Student: The target is TFB5 from Pneumocystis, a subunit of the general transcription and DNA repair factor IIH. Its site spans helices, strands and adjoining loops, and the binder is a nanobody.

The target sequence is: MPRATKGVLIECDPTVKQIILNLDNQTHDIVLEDLDERLLVHSQQLDRIRLELDRVLEENSFNSLPAFS

The starting nanobody is: EVQLVESGGGLVQPGGSLRLSCAASGFTFNSRIDIGWVRRAPGKGEELVARNYGVNLMTSYADSVKGRFTISADISKNTAYLQMNSLRVEDTAVYYCARSEGRFSDDIDDLDYWGQGTLVTVSS

Here is the predicted structure of the unmutated complex.
Amino acid sequence: MPRATKGVLIECDPTVKQIILNLDNQTHDIVLEDLDERLLVHSQQLDRIRLELDRVLEENSFNSLPAFS
Amino acid sequence: EVQLVESGGGLVQPGGSLRLSCAASGFTFNSRIDIGWVRRAPGKGEELVARNYGVNLMTSYADSVKGRFTISADISKNTAYLQMNSLRVEDTAVYYCARSEGRFSDDIDDLDYWGQGTLVTVSS
């Protein structure tokens, strides 16, 4: 029943790729394969990737035009 | 109000190409917005064929379209695109542009606003 087995092939720039690789280095359960310009990651780990990217974006790329909600 | 308007569908022969556009209004693309393309074909239900996470931070594709379709977003035009190459009869479907906010997921259920769809027919 392979429909639940989830690799998601992610295309991203090298900075985003490095963030994901650093996160994977801690637990070894995020990245399935490193395919040059692309990463195959467990789809169930996308939320963890989101949290790490969100943290990095807030620290390094704070947008000076925040949504004025 | 949030709106997504698809365009670019039509009739094309197998092996051909089409580019779909998704013009967004009522919100601005940013790092918390994901844009997905979902297709519906008779007898197959809904399939998320491509997703752009956080406006070009990451992209992903369904196995059925990998290597043939490319999703992108142009922030300055507030428009997302789906470039469809090497089209096959099985790609015939209504294609919907949809968005989500604040969550990276490959699940259709987190898409909150949907366009009306554009029909792509691949036939000789």

Tutor: Every structure here is a model, and every binding outcome is predicted from it rather than measured. Nanobody residues are numbered sequentially, not by an antibody scheme.

Student: Is binding impaired by Phe104→Trp in CDR3?

Tutor: Not at all; it's predicted to be enhanced. The starting design has no reliable placement on the target. Now Trp104 rests against target Leu46, Ile49, Arg50 and Leu53, with a backbone hydrogen bond to Asp47. The larger ring plausibly covers this mostly nonpolar helical patch better. The substitution is kept.

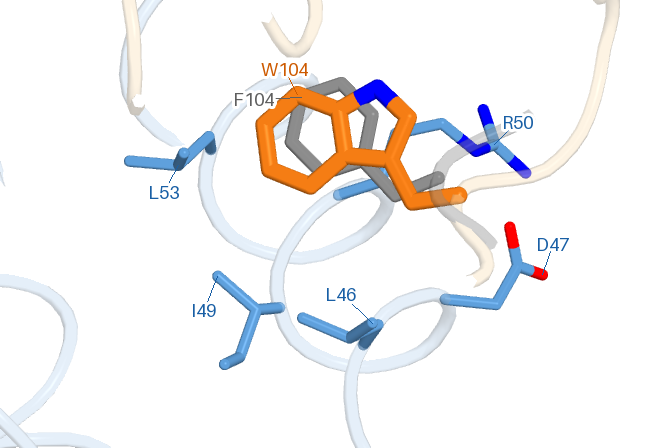
Phe104→Trp beside target Leu46, Asp47, Ile49, Arg50 and Leu53, with the old side chain gray, the new one orange and target residues blue. The close-ups each come from a single predicted structure, whose polar contacts are dashed; the text follows the consensus of the predictions, so the two can differ.

Student: Any binding penalty from Arg32→Asp in CDR1?

Tutor: None predicted, and no bonus either. Arg32 sits near the target's similarly positive Arg50. Aspartate forms a salt bridge with that residue but lies close to the target's negative Asp54, perhaps exchanging one repulsion for another. Arg32 stays.

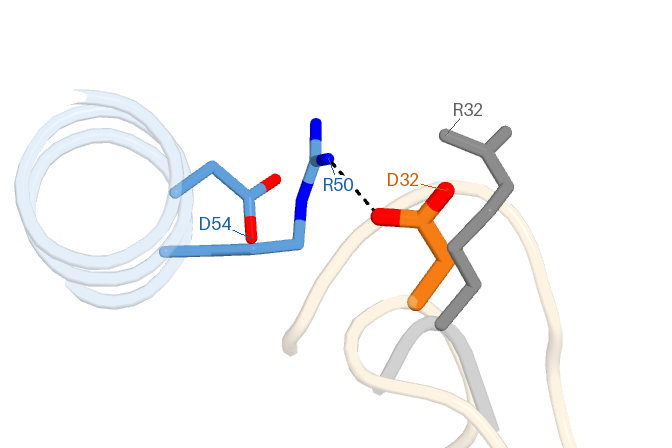
Arg32→Asp beside target Arg50 and Asp54.

Student: Up, down or flat: how does Ser31→Ile/Met58→Ile affect binding?

Tutor: Far up, in the prediction. In CDR1, Ser31 only grazes target Asp54, whereas Ile31 packs against Leu53 and Asp54. In CDR2, Ile58 keeps methionine's contact with target Ile10 and adds Val16, although binder Asp106 leaves target Val8. Added nonpolar packing probably helps, but this round cannot divide the credit. Both substitutions carry forward.

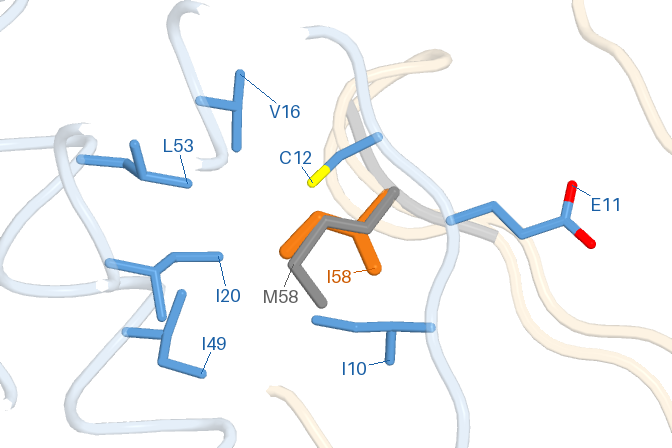
Met58→Ile among target residues including Ile10, Val16 and Ile20.

Student: Does the Ile31→Ala variant bind less well than the best design so far?

Tutor: Yes, less well, as modelled. Alanine loses target Leu53 and only brushes Asp54, so a methyl group seems too short. Binder Ser60 gains a hydrogen bond to the backbone of target Leu9, and Asp106 regains target Val8, but these apparently don't compensate. Ile31 stays.

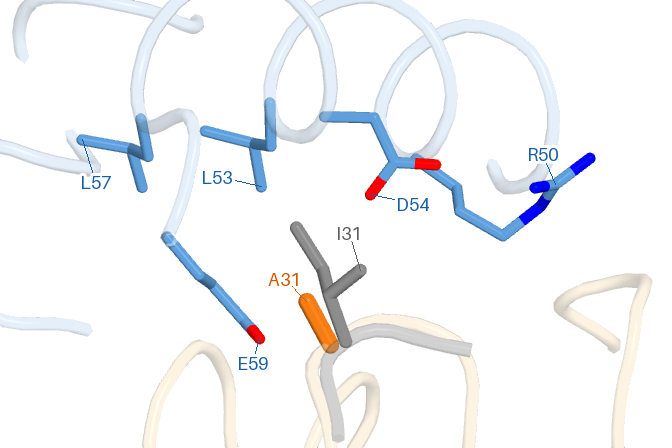
Ile31→Ala near target Leu53 and Asp54.

Student: Is the Arg32→Ser variant a weaker or stronger partner?

Tutor: Stronger, the prediction suggests. A hydrogen bond to target Arg50 replaces the pairing of like charges. Binder Ser60 also gains contact with target Ile10, and Asp106 with target Leu46. A neutral polar group may suit a spot where arginine and aspartate each meet their own charge. Ser32 is adopted.

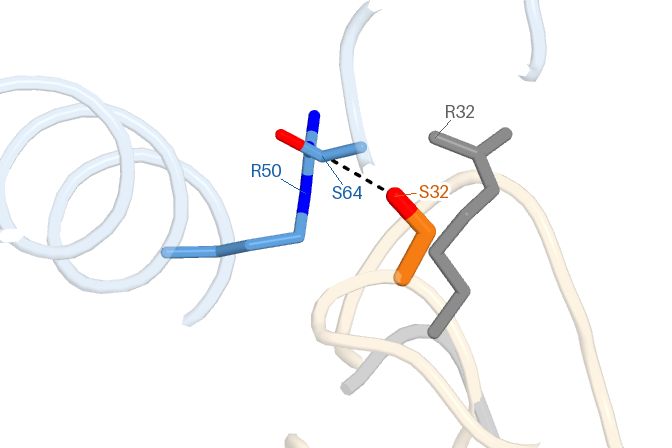
Arg32→Ser beside target Arg50 and Ser64.

Student: What's the binding outcome of Asp106→Glu in CDR3?

Tutor: A predicted reduction. Aspartate forms a salt bridge with target Lys6, hydrogen-bonds to Ser43 and lies against Val8 and Leu46. Glutamate keeps Val8 and Ser43 but loses the bridge and Leu46, while binder Lys66 leaves target Arg38. With the charge unchanged, the extra length probably misplaces the carboxylate. Asp106 stays.

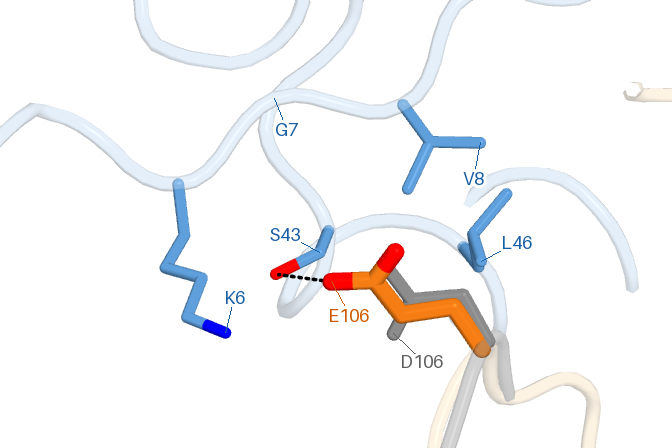
Asp106→Glu with target Lys6, Val8, Ser43 and Leu46.

Student: Is binding impaired by Ser105→Phe, next door?

Tutor: Yes, severely, according to the model. Either side chain only skims target Leu46. Binder Ser32 loses its hydrogen bond to target Arg50, but the contacts don't really explain so large a drop. Serine is retained.

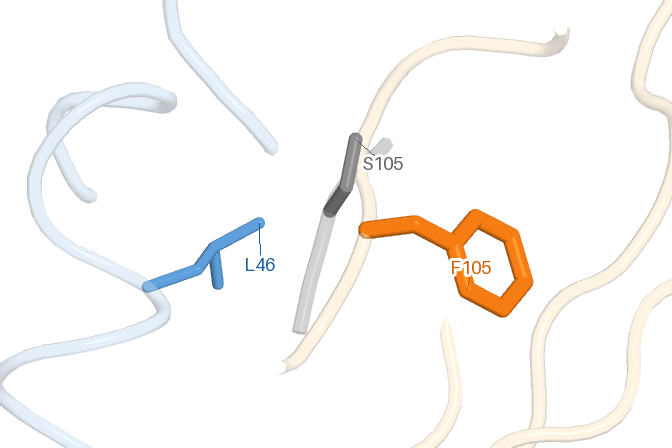
Ser105→Phe near target Leu46.

Student: Any binding penalty from Ser32→Arg/Thr59→Ser?

Tutor: Yes, a predicted penalty. Arg32 again faces target Arg50, with a like charge in place of a hydrogen bond. In CDR2, Ser59 preserves threonine's backbone pairing with target Glu11. Binder Ser60 and Lys66 lose target Ile10 and Arg38, respectively. The earlier Arg32→Ser round points to arginine as a cause, leaving Ser59's share unknown. Neither is kept.

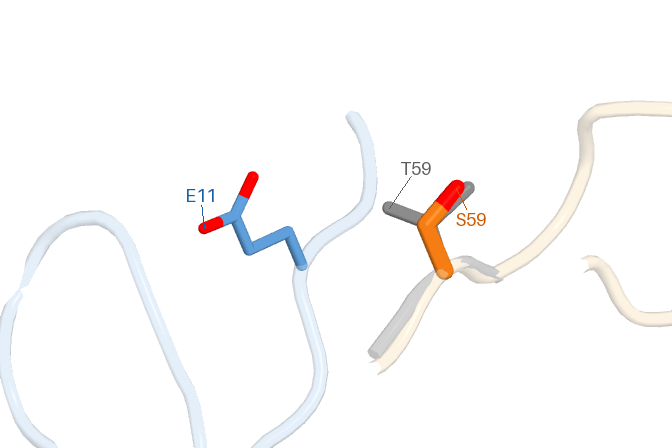
Thr59→Ser beside target Glu11.

Student: Up, down or flat for Arg103→Gly/Asp106→Glu?

Tutor: Far down, as computed, and the nanobody can no longer be placed with confidence. Before, Arg103 leans on target Asp47 and Asp106 pairs with target Lys6. Glu106 is already unfavorable alone, and glycine may add to that by removing packing and loosening CDR3. Both are dropped.

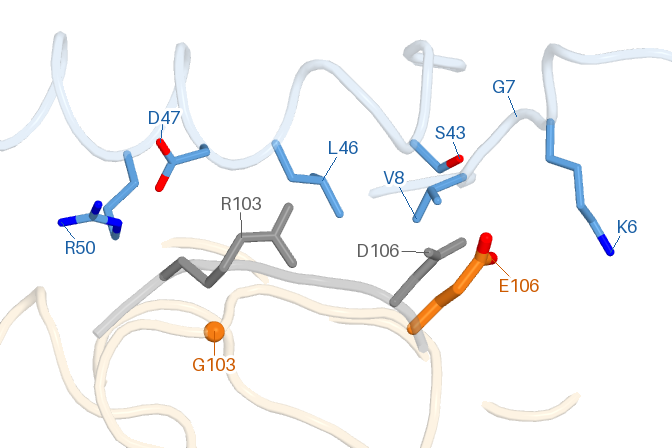
Arg103→Gly/Asp106→Glu with target Lys6, Ser43, Leu46 and Asp47.

Student: Does the nanobody with Leu57→His in CDR2 bind less well than the best design so far?

Tutor: Yes, it's expected to bind much less well. The binder's leucine nestles against the target's own Leu57. Histidine makes only glancing contact with target Glu11, Cys12, Val16 and Leu57, and binder Ser60 loses target Ile10. A polar ring seems a poor replacement for hydrocarbon packing. Leucine stays.

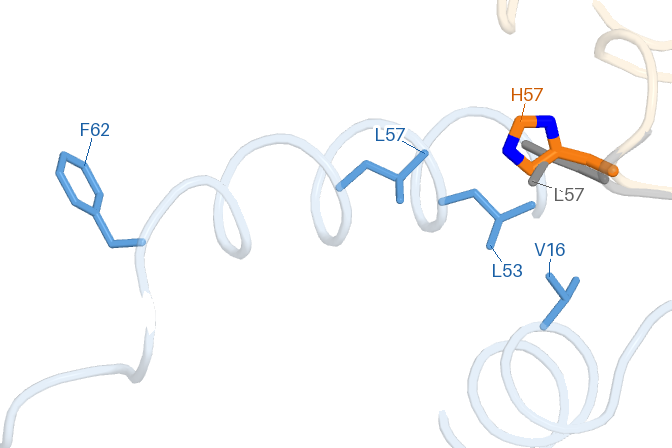
Binder Leu57→His with target Val16, Leu53, Leu57 and Phe62.

Student: Is the Ile31→Thr variant a weaker or stronger partner?

Tutor: Much weaker, it appears from the model. Threonine loses target Leu53 and scarcely reaches Asp54, while binder Asp106 loses target Ser43 and Leu46. Threonine branches like isoleucine but is shorter and polar, so branching alone seems insufficient. It is set aside.

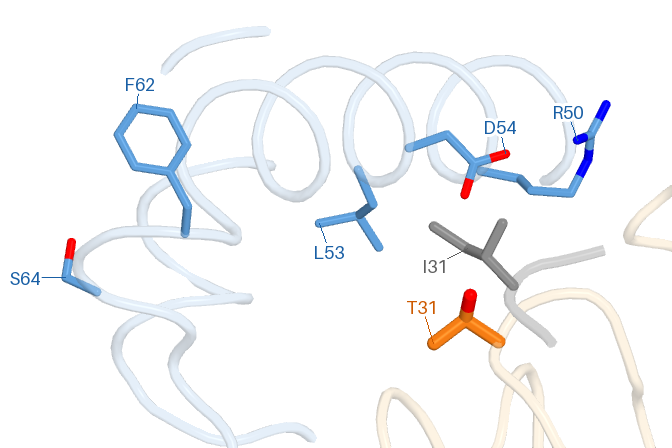
Ile31→Thr near target Arg50, Leu53 and Asp54.

Student: What's the binding outcome of Ile31→Lys/Trp104→Ile?

Tutor: A large predicted reduction, with no dependable pose to inspect. Ile31 and Trp104 both meet the target's helical patch around Leu53. Adding a charge at one and shrinking the other could undermine that packing, though their effects can't be separated. Neither carries forward.

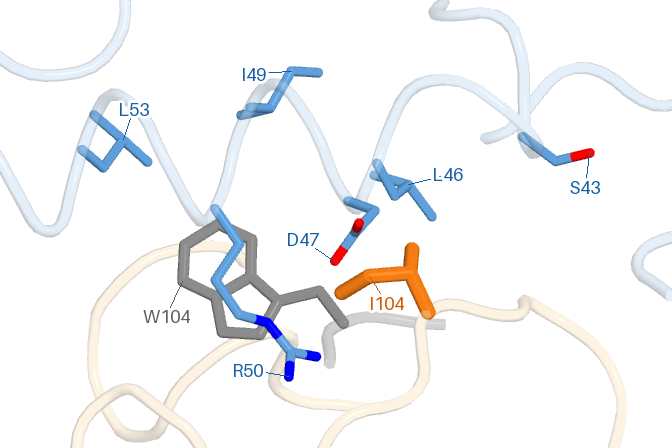
Trp104→Ile with target Leu46, Ile49, Arg50 and Leu53.

Student: Is binding impaired by Leu57→Phe in the binder?

Tutor: Yes, predicted binding is impaired. Phenylalanine keeps target Leu57 and adds Leu53. However, binder Ile58 loses target Val16, Ser60 loses target Ile10, and Gly102 loses its backbone hydrogen bond to target Arg50. The bulkier ring may gain its contact by displacing others. Leucine remains.

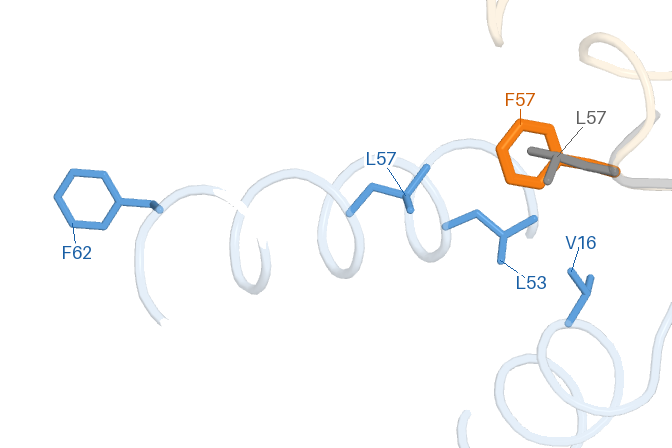
Binder Leu57→Phe with target Val16, Leu53, Leu57 and Phe62.

Student: Any binding penalty from Thr59→Val/Ser105→Arg?

Tutor: Yes, a computed penalty. Val59 keeps the backbone hydrogen bond with target Glu11 and adds packing there, while Arg105, like serine, hardly meets target Leu46. Binder Ser60 loses target Ile10 and Asp106 loses target Leu46. Those losses may matter, but neither substitution can be singled out, and both are discarded.

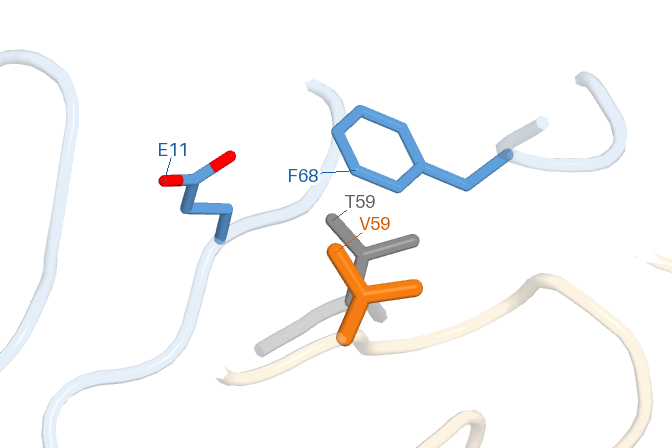
Thr59→Val beside target Glu11 and Phe68.

Student: Up, down or flat for Ile31→Met/Gly54→Leu?

Tutor: Sharply down in the prediction, with no trustworthy arrangement of the complex. Flexible methionine may not reproduce isoleucine's fit on target Leu53 and Asp54. Gly54 has no consistent target contact, but leucine there could strain CDR2. Either might be responsible, and neither is kept.

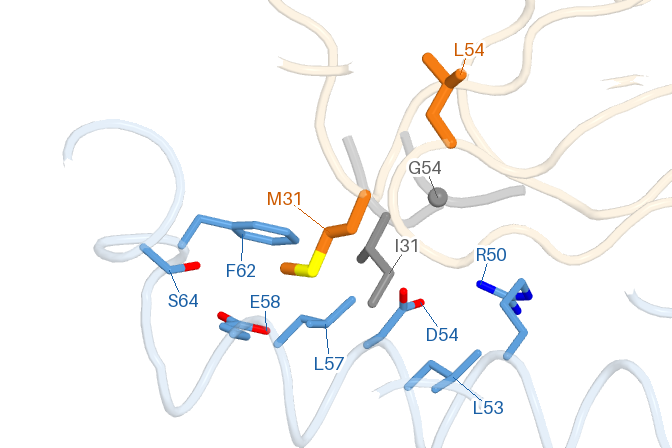
Ile31→Met/Gly54→Leu with target Leu53, Asp54 and Leu57.

Student: Does the Ile31→Ser variant bind less well than the best design so far?

Tutor: Yes, far less well, by prediction. Serine hydrogen-bonds to target Asp54 but gives up the packing on Leu53 and Asp54, and binder Asp106 loses target Ser43 and Leu46. Since Ile58 is still present, this reversal shows Ile31 contributing in its own right, probably through nonpolar bulk. Isoleucine stays.

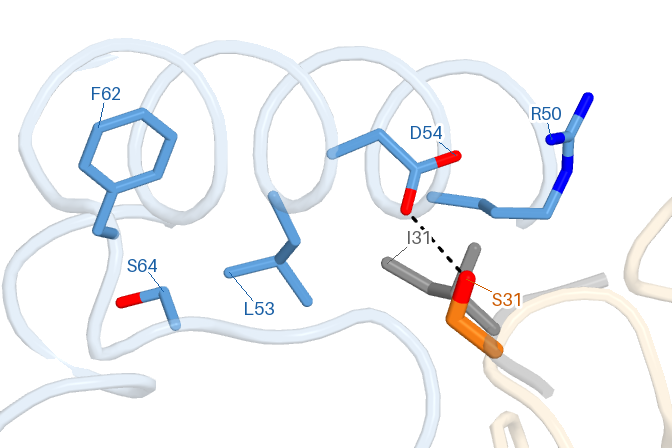
Ile31→Ser near target Arg50, Leu53 and Asp54.

Student: Which design is best overall?

Tutor: The one carrying Ser31→Ile/Arg32→Ser/Met58→Ile/Phe104→Trp. It is predicted to bind far better than the start, with moderate confidence in the modelled interface.

Its sequence is: EVQLVESGGGLVQPGGSLRLSCAASGFTFNISIDIGWVRRAPGKGEELVARNYGVNLITSYADSVKGRFTISADISKNTAYLQMNSLRVEDTAVYYCARSEGRWSDDIDDLDYWGQGTLVTVSS

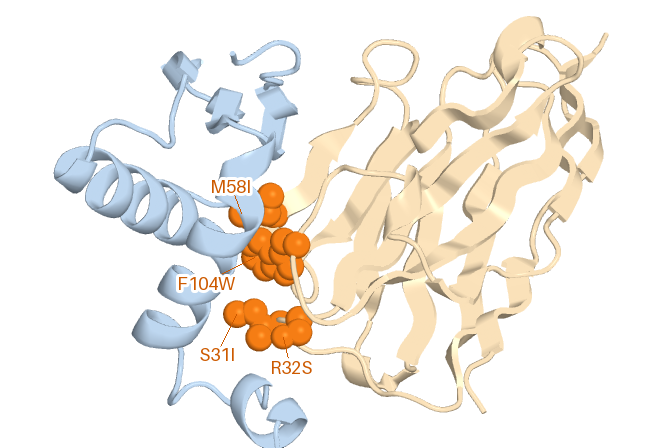
The final complex, with the target pale blue, the binder pale orange and side chains that differ from the start as orange spheres.

Student: What does this target want from a binder?

Tutor: The predictions favor well-fitted nonpolar side chains along the target's helical stretch from Leu46 to Leu57: tryptophan at binder position 104, isoleucine at 31 and leucine at 57. Binder Ile58 extends the packing to target Ile10 and Val16, though its separate value is untested, and Thr59 pairs with target Glu11 through the backbone.

Around that core, they favor small, neutral Ser32 facing target Arg50, and short, acidic Asp106 facing target Lys6. They disfavor small or polar residues at binder position 31, a charge in place of serine at 32, histidine or phenylalanine at 57, phenylalanine at 105 and the longer glutamate at 106.